# Designing a minibinder for thioredoxin

Target, thioredoxin: MSAVIITKDNFQQEVINSDKPVLLDFWAPWCGPCKMVSPIIDEIADEVFTLKVGKINVDEQQELAAEFKVMSIPTLAVVKGGVVVKKSVGAKSKADILDLVAQ

Starting binder: EFQSFALQAIVDEKTIPFLRKLVRKEAKKKYGDNFKVKKRREGDWNVFEFINTKDKDSRMVFYYKGNQVRLSFWGVDKKYFEFFLALLLQ

Predicted complex (target, then binder):
Amino acid sequence: MSAVIITKDNFQQEVINSDKPVLLDFWAPWCGPCKMVSPIIDEIADEVFTLKVGKINVDEQQELAAEFKVMSIPTLAVVKGGVVVKKSVGAKSKADILDLVAQ
Amino acid sequence: EFQSFALQAIVDEKTIPFLRKLVRKEAKKKYGDNFKVKKRREGDWNVFEFINTKDKDSRMVFYYKGNQVRLSFWGVDKKYFEFFLALLLQ
């Protein structure tokens, strides 16, 4: 399943009301390190069927970035049952991201 | 430990030349004589890239437009993240 584009308009439905854990990737087009992470996020979305994967463009979704207290990008967040259970700052390897979501 | 990250902030306009010089100074500390500087434009943004000549995937990129700044750093020491976060976002 492809990663879902998350906006303020669909955040409640796609993230808060999700019956799966949600991995969120906060990114921006000008962020070089985000471009290293994005294909890894897409691979995880395609391979891990027990996980919903969303991407949040912080240039377009400043309120969402503020709610998650995103100070730098890329930032990964894990949401379970509508609650942020993990945040990870900086570019990460696929192995580290998979470990983050398994906790 | 190395980290790759990006930050943005609004700063005083007079801070821009200081930040550019500071990023260059930190690139010189990190890379020694093994870096090159590329200056370019990206849309309305002025861009300075300080690129490690021994590892092209390691670089420090400084963007500015008016009083807006962006940093995009690849493969740098983790202490640079904490340093620039504190500097720009306090």

None of these binders was made or tested; all structures and outcomes are computed predictions.

## Round 1

Problem. In the starting binder, the first baseline, Ser4 on strand 1 touches target Pro33 and shares a backbone hydrogen bond with target Ala91. Binder Gln8 rests on target Trp30. Is p.Ser4Ala/p.Gln8Arg predicted to bind more tightly?

Solution. No; predicted binding is far weaker, and the baseline stays. No reliable binding arrangement emerges, so contacts cannot show which replacement is responsible.

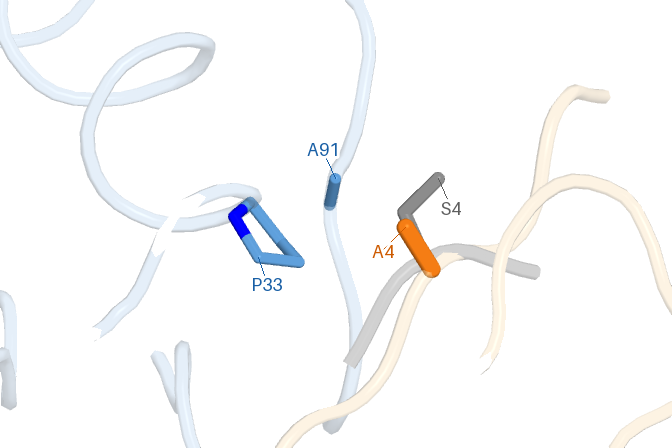
Binder p.Ser4Ala, with the old side chain gray, the new one orange, and target Pro33 and Ala91 blue. Throughout, dashed lines are the polar contacts of just the one model drawn; the text counts only contacts that most of the models share.

## Round 2

Problem. Binder Gln3 on strand 1 grazes target Val89 and Gly90, while binder Phe81 on helix 2 lies against target Ser72 and Val89. Does p.Gln3Phe/p.Phe81Tyr improve or worsen predicted binding?

Solution. It improves it, and both replacements join the baseline. Binder Phe3 now packs against target Val89 and Gly90, and binder Tyr81 keeps its predecessor's contacts. Better coverage of this nonpolar patch may explain the gain, though neither replacement is tried alone.

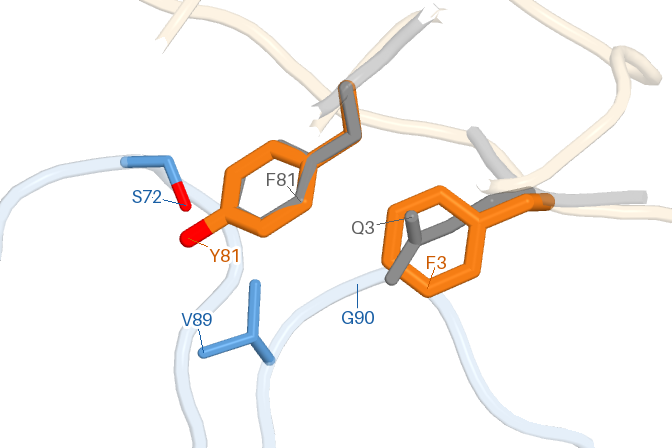
Binder p.Gln3Phe/p.Phe81Tyr with target Ser72, Val89 and Gly90.

## Round 3

Problem. Binder Leu7 on strand 1 contacts target Ser72, and binder Phe73 on strand 5 just reaches target Pro33. Is p.Leu7Phe/p.Phe73Tyr expected to increase affinity?

Solution. No; a large decrease is expected, so neither is kept. The complex becomes too uncertain to interpret. A rigid ring may fit poorly at binder position 7, but the added hydroxyl at 73 could also matter.

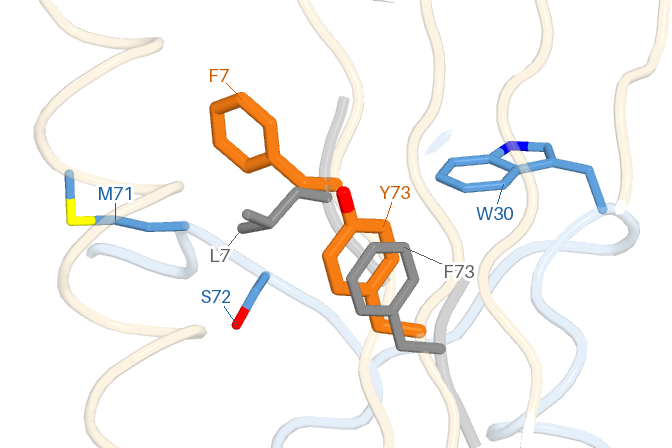
Binder p.Leu7Phe/p.Phe73Tyr with target Trp30, Met71 and Ser72.

## Round 4

Problem. Binder Ala6 on strand 1 nestles against target Trp30 and Cys31, its backbone hydrogen-bonded to that of target Ile73. Binder Leu7 meets target Ser72. Is p.Ala6His/p.Leu7Tyr predicted to bind more tightly than the baseline?

Solution. No; modelled binding is much weaker, and the pair is dropped. The binder has no convincing placement. Two adjacent rings plausibly hold its strand too far from the target for backbone pairing.

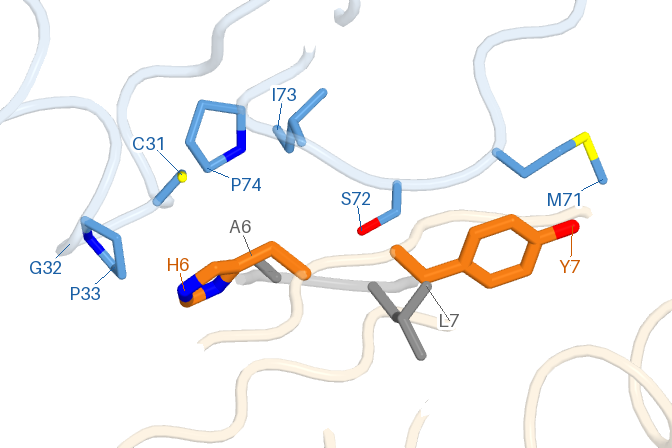
Binder p.Ala6His/p.Leu7Tyr with target Cys31, Ser72 and Ile73.

## Round 5

Problem. Binder Gln8 on strand 1 lies against target Trp30. Does p.Gln8Met improve or worsen predicted binding?

Solution. It worsens it, so glutamine stays. Methionine keeps the contact with target Trp30 and adds one with target Val58, so packing does not explain the loss. A polar amide may better suit a site near the target's acidic Asp59.

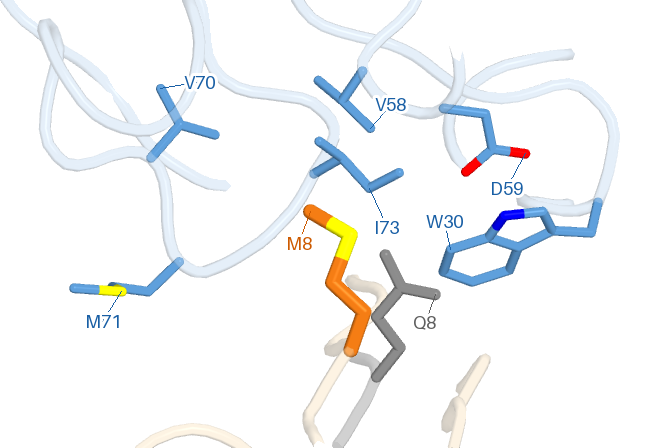
Binder p.Gln8Met with target Trp30, Val58 and Asp59.

## Round 6

Problem. Binder Ala6 touches target Trp30 and Cys31 and pairs with the backbone of target Ile73. Is p.Ala6Tyr alone expected to increase affinity?

Solution. No; a steep decrease is expected, and alanine remains. No dependable complex is modelled. This single replacement isolates the position, suggesting that a space suited to a methyl group cannot hold a phenol ring.

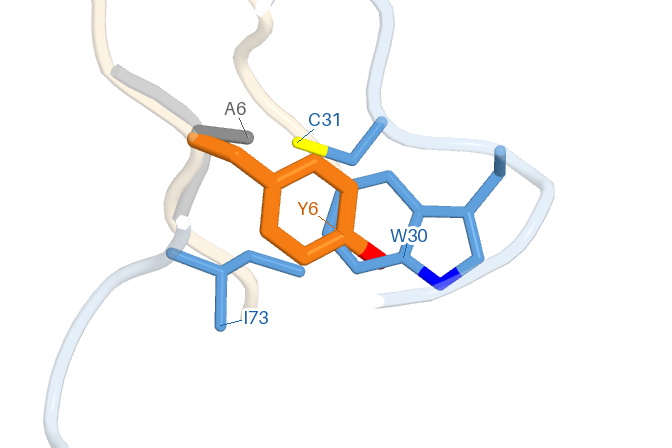
Binder p.Ala6Tyr, laid onto the earlier design's pose, with target Trp30, Cys31 and Ile73.

## Round 7

Problem. Binder Trp74 on strand 5 covers Gly32, Pro33 and Met36 on a target helix. Is p.Trp74Phe predicted to bind more tightly?

Solution. Yes, predicted binding is tighter, and Phe74 enters the baseline. It covers the same residues, although binder Ser72 loses its hydrogen bond to the backbone of target Gly32. The smaller, wholly nonpolar ring may fit this surface more comfortably; the contacts alone do not explain the gain.

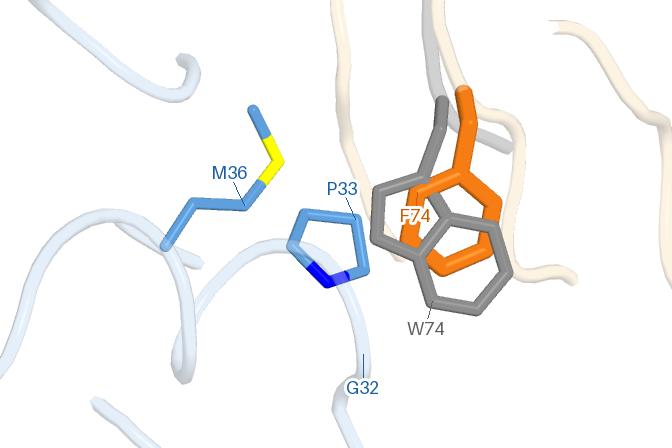
Binder p.Trp74Phe with target Gly32, Pro33 and Met36.

## Round 8

Problem. Binder Phe5 on strand 1 brushes target Pro33 and Ile73, while binder Lys78 on helix 2 has no consistent target contact. Does p.Phe5Gly/p.Lys78Arg improve or worsen predicted binding?

Solution. Neither; it looks neutral, and the baseline is unchanged. Binder Gly5 makes only glancing contacts, and binder Arg78 approaches target Lys92, another positive charge. Binder Tyr81 trades packing against target Val89 for a hydrogen bond to target Ser72. These effects may be small or may cancel.

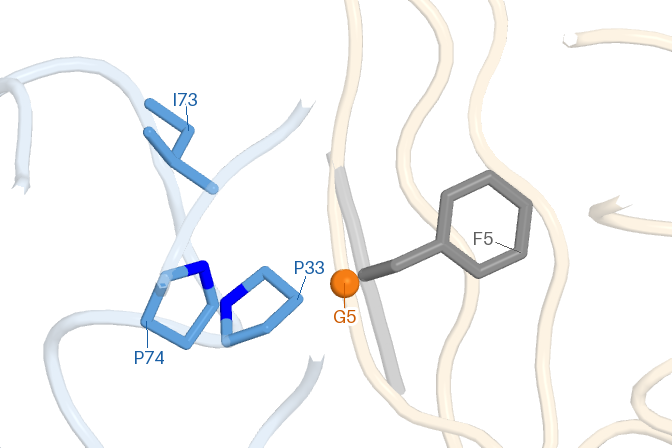
Binder p.Phe5Gly with target Pro33, Ile73 and Pro74.

## Round 9

Problem. Binder Phe5 lightly touches target Pro33 and Ile73, and binder Leu7 rests on target Ser72. Is p.Phe5Leu/p.Leu7Lys expected to increase affinity?

Solution. No; a large decrease is expected, and both are discarded. The binder's placement is unresolved. Since its position 5 appeared to tolerate glycine in round 8, suspicion falls on lysine, whose charge could be costly to bury.

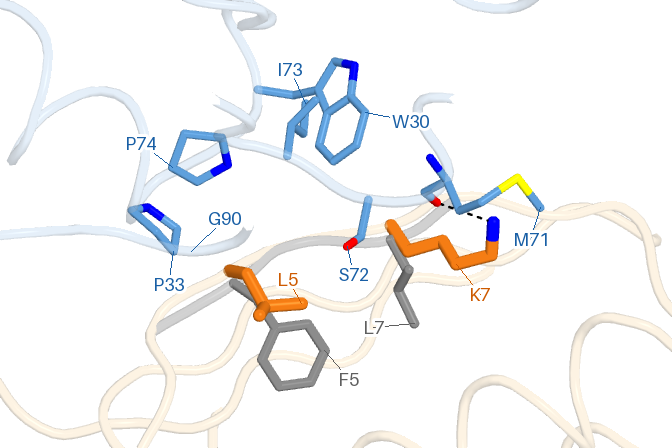
Binder p.Phe5Leu/p.Leu7Lys with target Pro33, Ser72 and Ile73.

## Round 10

Problem. Binder Ala6 sits against target Trp30 and Cys31, while binder Leu85 on helix 2 skims target Met71. Is p.Ala6Met/p.Leu85Ala predicted to bind more tightly?

Solution. No; computed binding is far weaker, and the baseline holds. No trustworthy arrangement appears. Crowding at binder position 6 would agree with earlier rounds, though shortening the helix side chain may contribute.

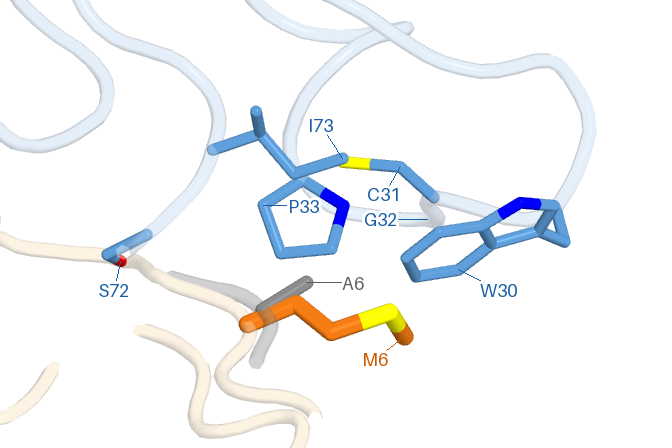
Binder p.Ala6Met with target Trp30, Cys31 and Ile73.

## Round 11

Problem. Binder Leu7 contacts target Ser72, and binder Phe74 covers target Gly32, Pro33 and Met36. Does p.Leu7Arg/p.Phe74Trp improve or worsen predicted binding?

Solution. It worsens it greatly, so neither is adopted. Binder Arg7 lies against target Met71 and hydrogen-bonds to its backbone. Tryptophan keeps the helix contacts, and the bond from binder Ser72 to target Gly32 returns. However, binder Phe3 loses its packing with target Val89 and Gly90, as does binder Leu89 with target Met71. Undoing round 7 probably explains part of the drop, and arginine may disturb these nonpolar contacts.

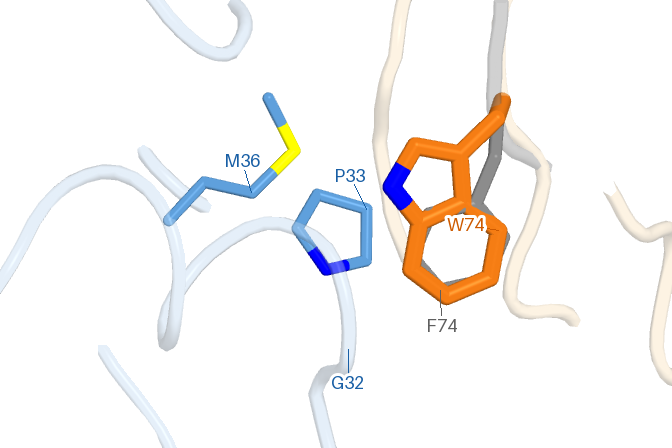
Binder p.Phe74Trp with target Gly32, Pro33 and Met36.

## Round 12

Problem. Binder Leu85 on helix 2 makes marginal contact with target Met71. Is p.Leu85His expected to increase affinity?

Solution. No; a decrease is expected, and leucine is retained. Histidine also only grazes target Met71, so the contacts offer no explanation. Its polar ring may be a poorer neighbour for methionine or for the binder's own core.

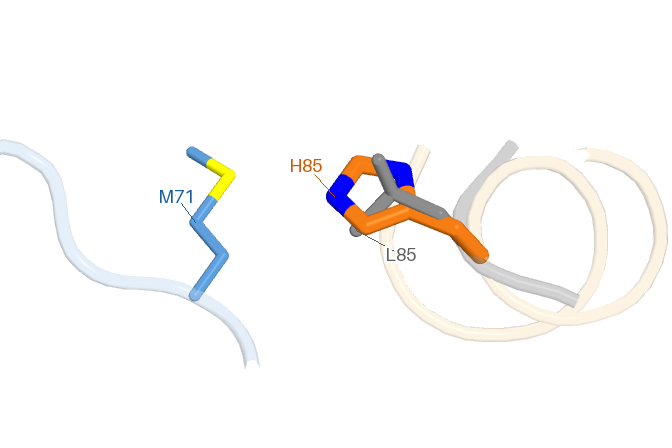
Binder p.Leu85His with target Met71.

## Round 13

Problem. Binder Ala6 adjoins target Trp30 and Cys31 and shares a backbone hydrogen bond with target Ile73. Is p.Ala6Gln predicted to bind more tightly?

Solution. No; predicted binding is much weaker, so alanine stays. The complex is again ill-defined. Aromatic, nonpolar and polar replacements here have all accompanied large losses, which points to size as the likely limit.

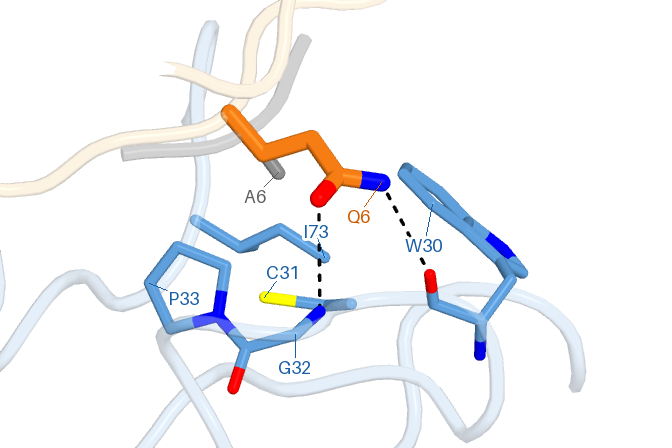
Binder p.Ala6Gln with target Trp30, Cys31 and Ile73.

## Round 14

Problem. Binder Leu7 meets target Ser72. The binder's own Ser72, on strand 5, now only brushes target Gly32 and Pro33. Does p.Leu7Met/p.Ser72Val improve or worsen predicted binding?

Solution. It improves it, and both carry forward. Binder Met7 still contacts target Ser72, binder Val72 packs against target Trp30 and Pro33, and binder Gln8 gains a hydrogen bond to target Asp59. Valine plausibly suits those rings better than serine, while flexible methionine may let strand 1 settle. Their contributions cannot be separated.

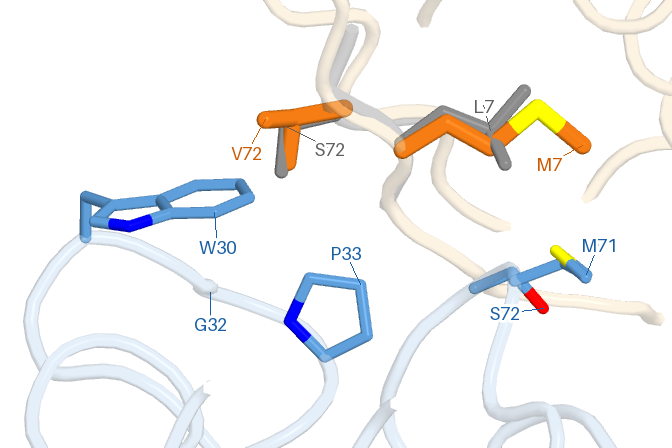
Binder p.Leu7Met/p.Ser72Val with target Trp30, Pro33 and Ser72.

## Round 15

Problem. On strand 5, binder Arg70 leans on target Trp30, and binder Phe74 covers target Gly32, Pro33 and Met36. Is p.Arg70Met/p.Phe74Gln expected to increase affinity?

Solution. No; a large decrease is expected, and the baseline stands. No credible complex emerges. Glutamine removes a ring from a nonpolar surface, and methionine removes a charge that formed a salt bridge with target Asp59 in the starting design. Either could be costly.

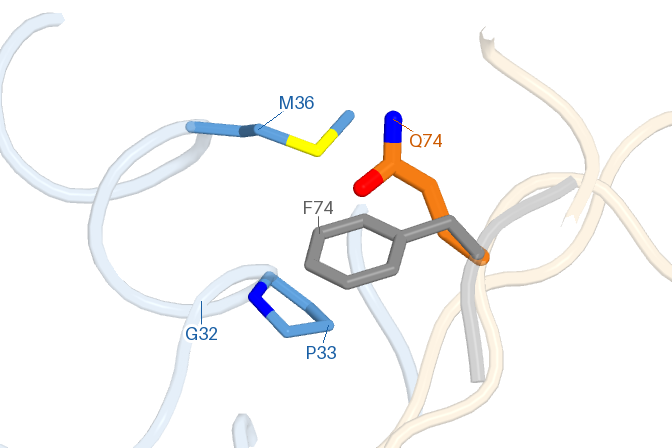
Binder p.Phe74Gln with target Gly32, Pro33 and Met36.

## Round 16

Problem. Binder Phe5 grazes target Pro33 and Ile73, and binder Phe74 lies over target Gly32, Pro33 and Met36. Is p.Phe5Tyr/p.Phe74Tyr predicted to bind more tightly?

Solution. No; modelled binding is weaker, and both phenylalanines remain. Binder Tyr5 stays peripheral and binder Tyr74 keeps the helix contacts, but binder Phe3 loses its packing against target Val89. A hydroxyl may be unwelcome on the nonpolar helix face, though neither replacement is isolated.

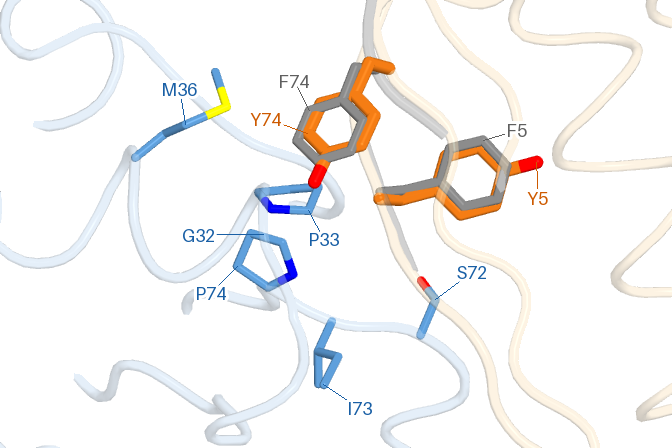
Binder p.Phe5Tyr/p.Phe74Tyr with target Gly32, Pro33, Met36 and Ile73.

## Round 17

Problem. On helix 2, binder Lys78 lacks a regular target partner, while binder Leu89 touches target Met71. Does p.Lys78Arg/p.Leu89Phe improve or worsen predicted binding?

Solution. It improves it, and both are kept. Binder Phe89 packs against target Met71, while binder Arg78 lies near the like-charged target Lys92. Aromatic rings pair well with methionine, and the same arginine appeared in neutral round 8, so phenylalanine is the likelier contributor, though this is unproven.

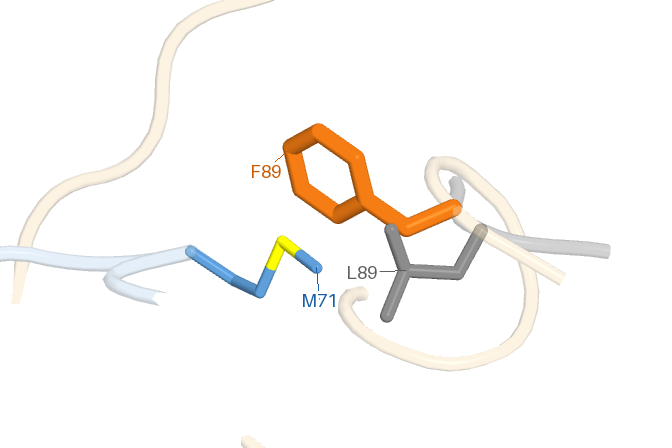
Binder p.Leu89Phe with target Met71.

## The resulting design

The best design overall comes from round 17 and is predicted to bind far better than the start, with a confidently modelled interface. It carries p.Gln3Phe/p.Leu7Met/p.Ser72Val/p.Trp74Phe/p.Lys78Arg/p.Phe81Tyr/p.Leu89Phe.

Final binder: EFFSFAMQAIVDEKTIPFLRKLVRKEAKKKYGDNFKVKKRREGDWNVFEFINTKDKDSRMVFYYKGNQVRLVFFGVDRKYYEFFLALLFQ

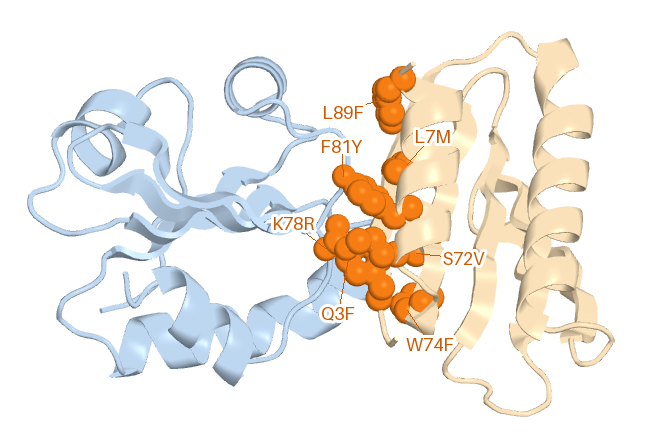
The final complex, with the target pale blue, the binder pale orange, and side chains that differ from the start as orange spheres.

## What thioredoxin wants from a binder

The predictions favor a closely paired strand, with binder Ser4 and Ala6 making backbone hydrogen bonds to target Ala91 and Ile73. Next along the binder, they favor methionine or leucine at 7, and glutamine over methionine at 8, beside target Trp30 and Asp59.

Around that strand, they favor mostly nonpolar packing. Binder Phe74 covers target Gly32, Pro33 and Met36, and does better than tryptophan. Binder Val72 and Arg70 meet target Trp30, binder Phe3 and Tyr81 cover target Val89, and binder Leu85 and Phe89 rest against target Met71. Several of these arrived in pairs, so their individual worth is inferred.

Above all, the predictions argue against enlarging binder Ala6. They also disfavor histidine at binder position 85 and, on evidence from paired replacements only, aromatic or positively charged side chains at 7 and glutamine or tyrosine at 74.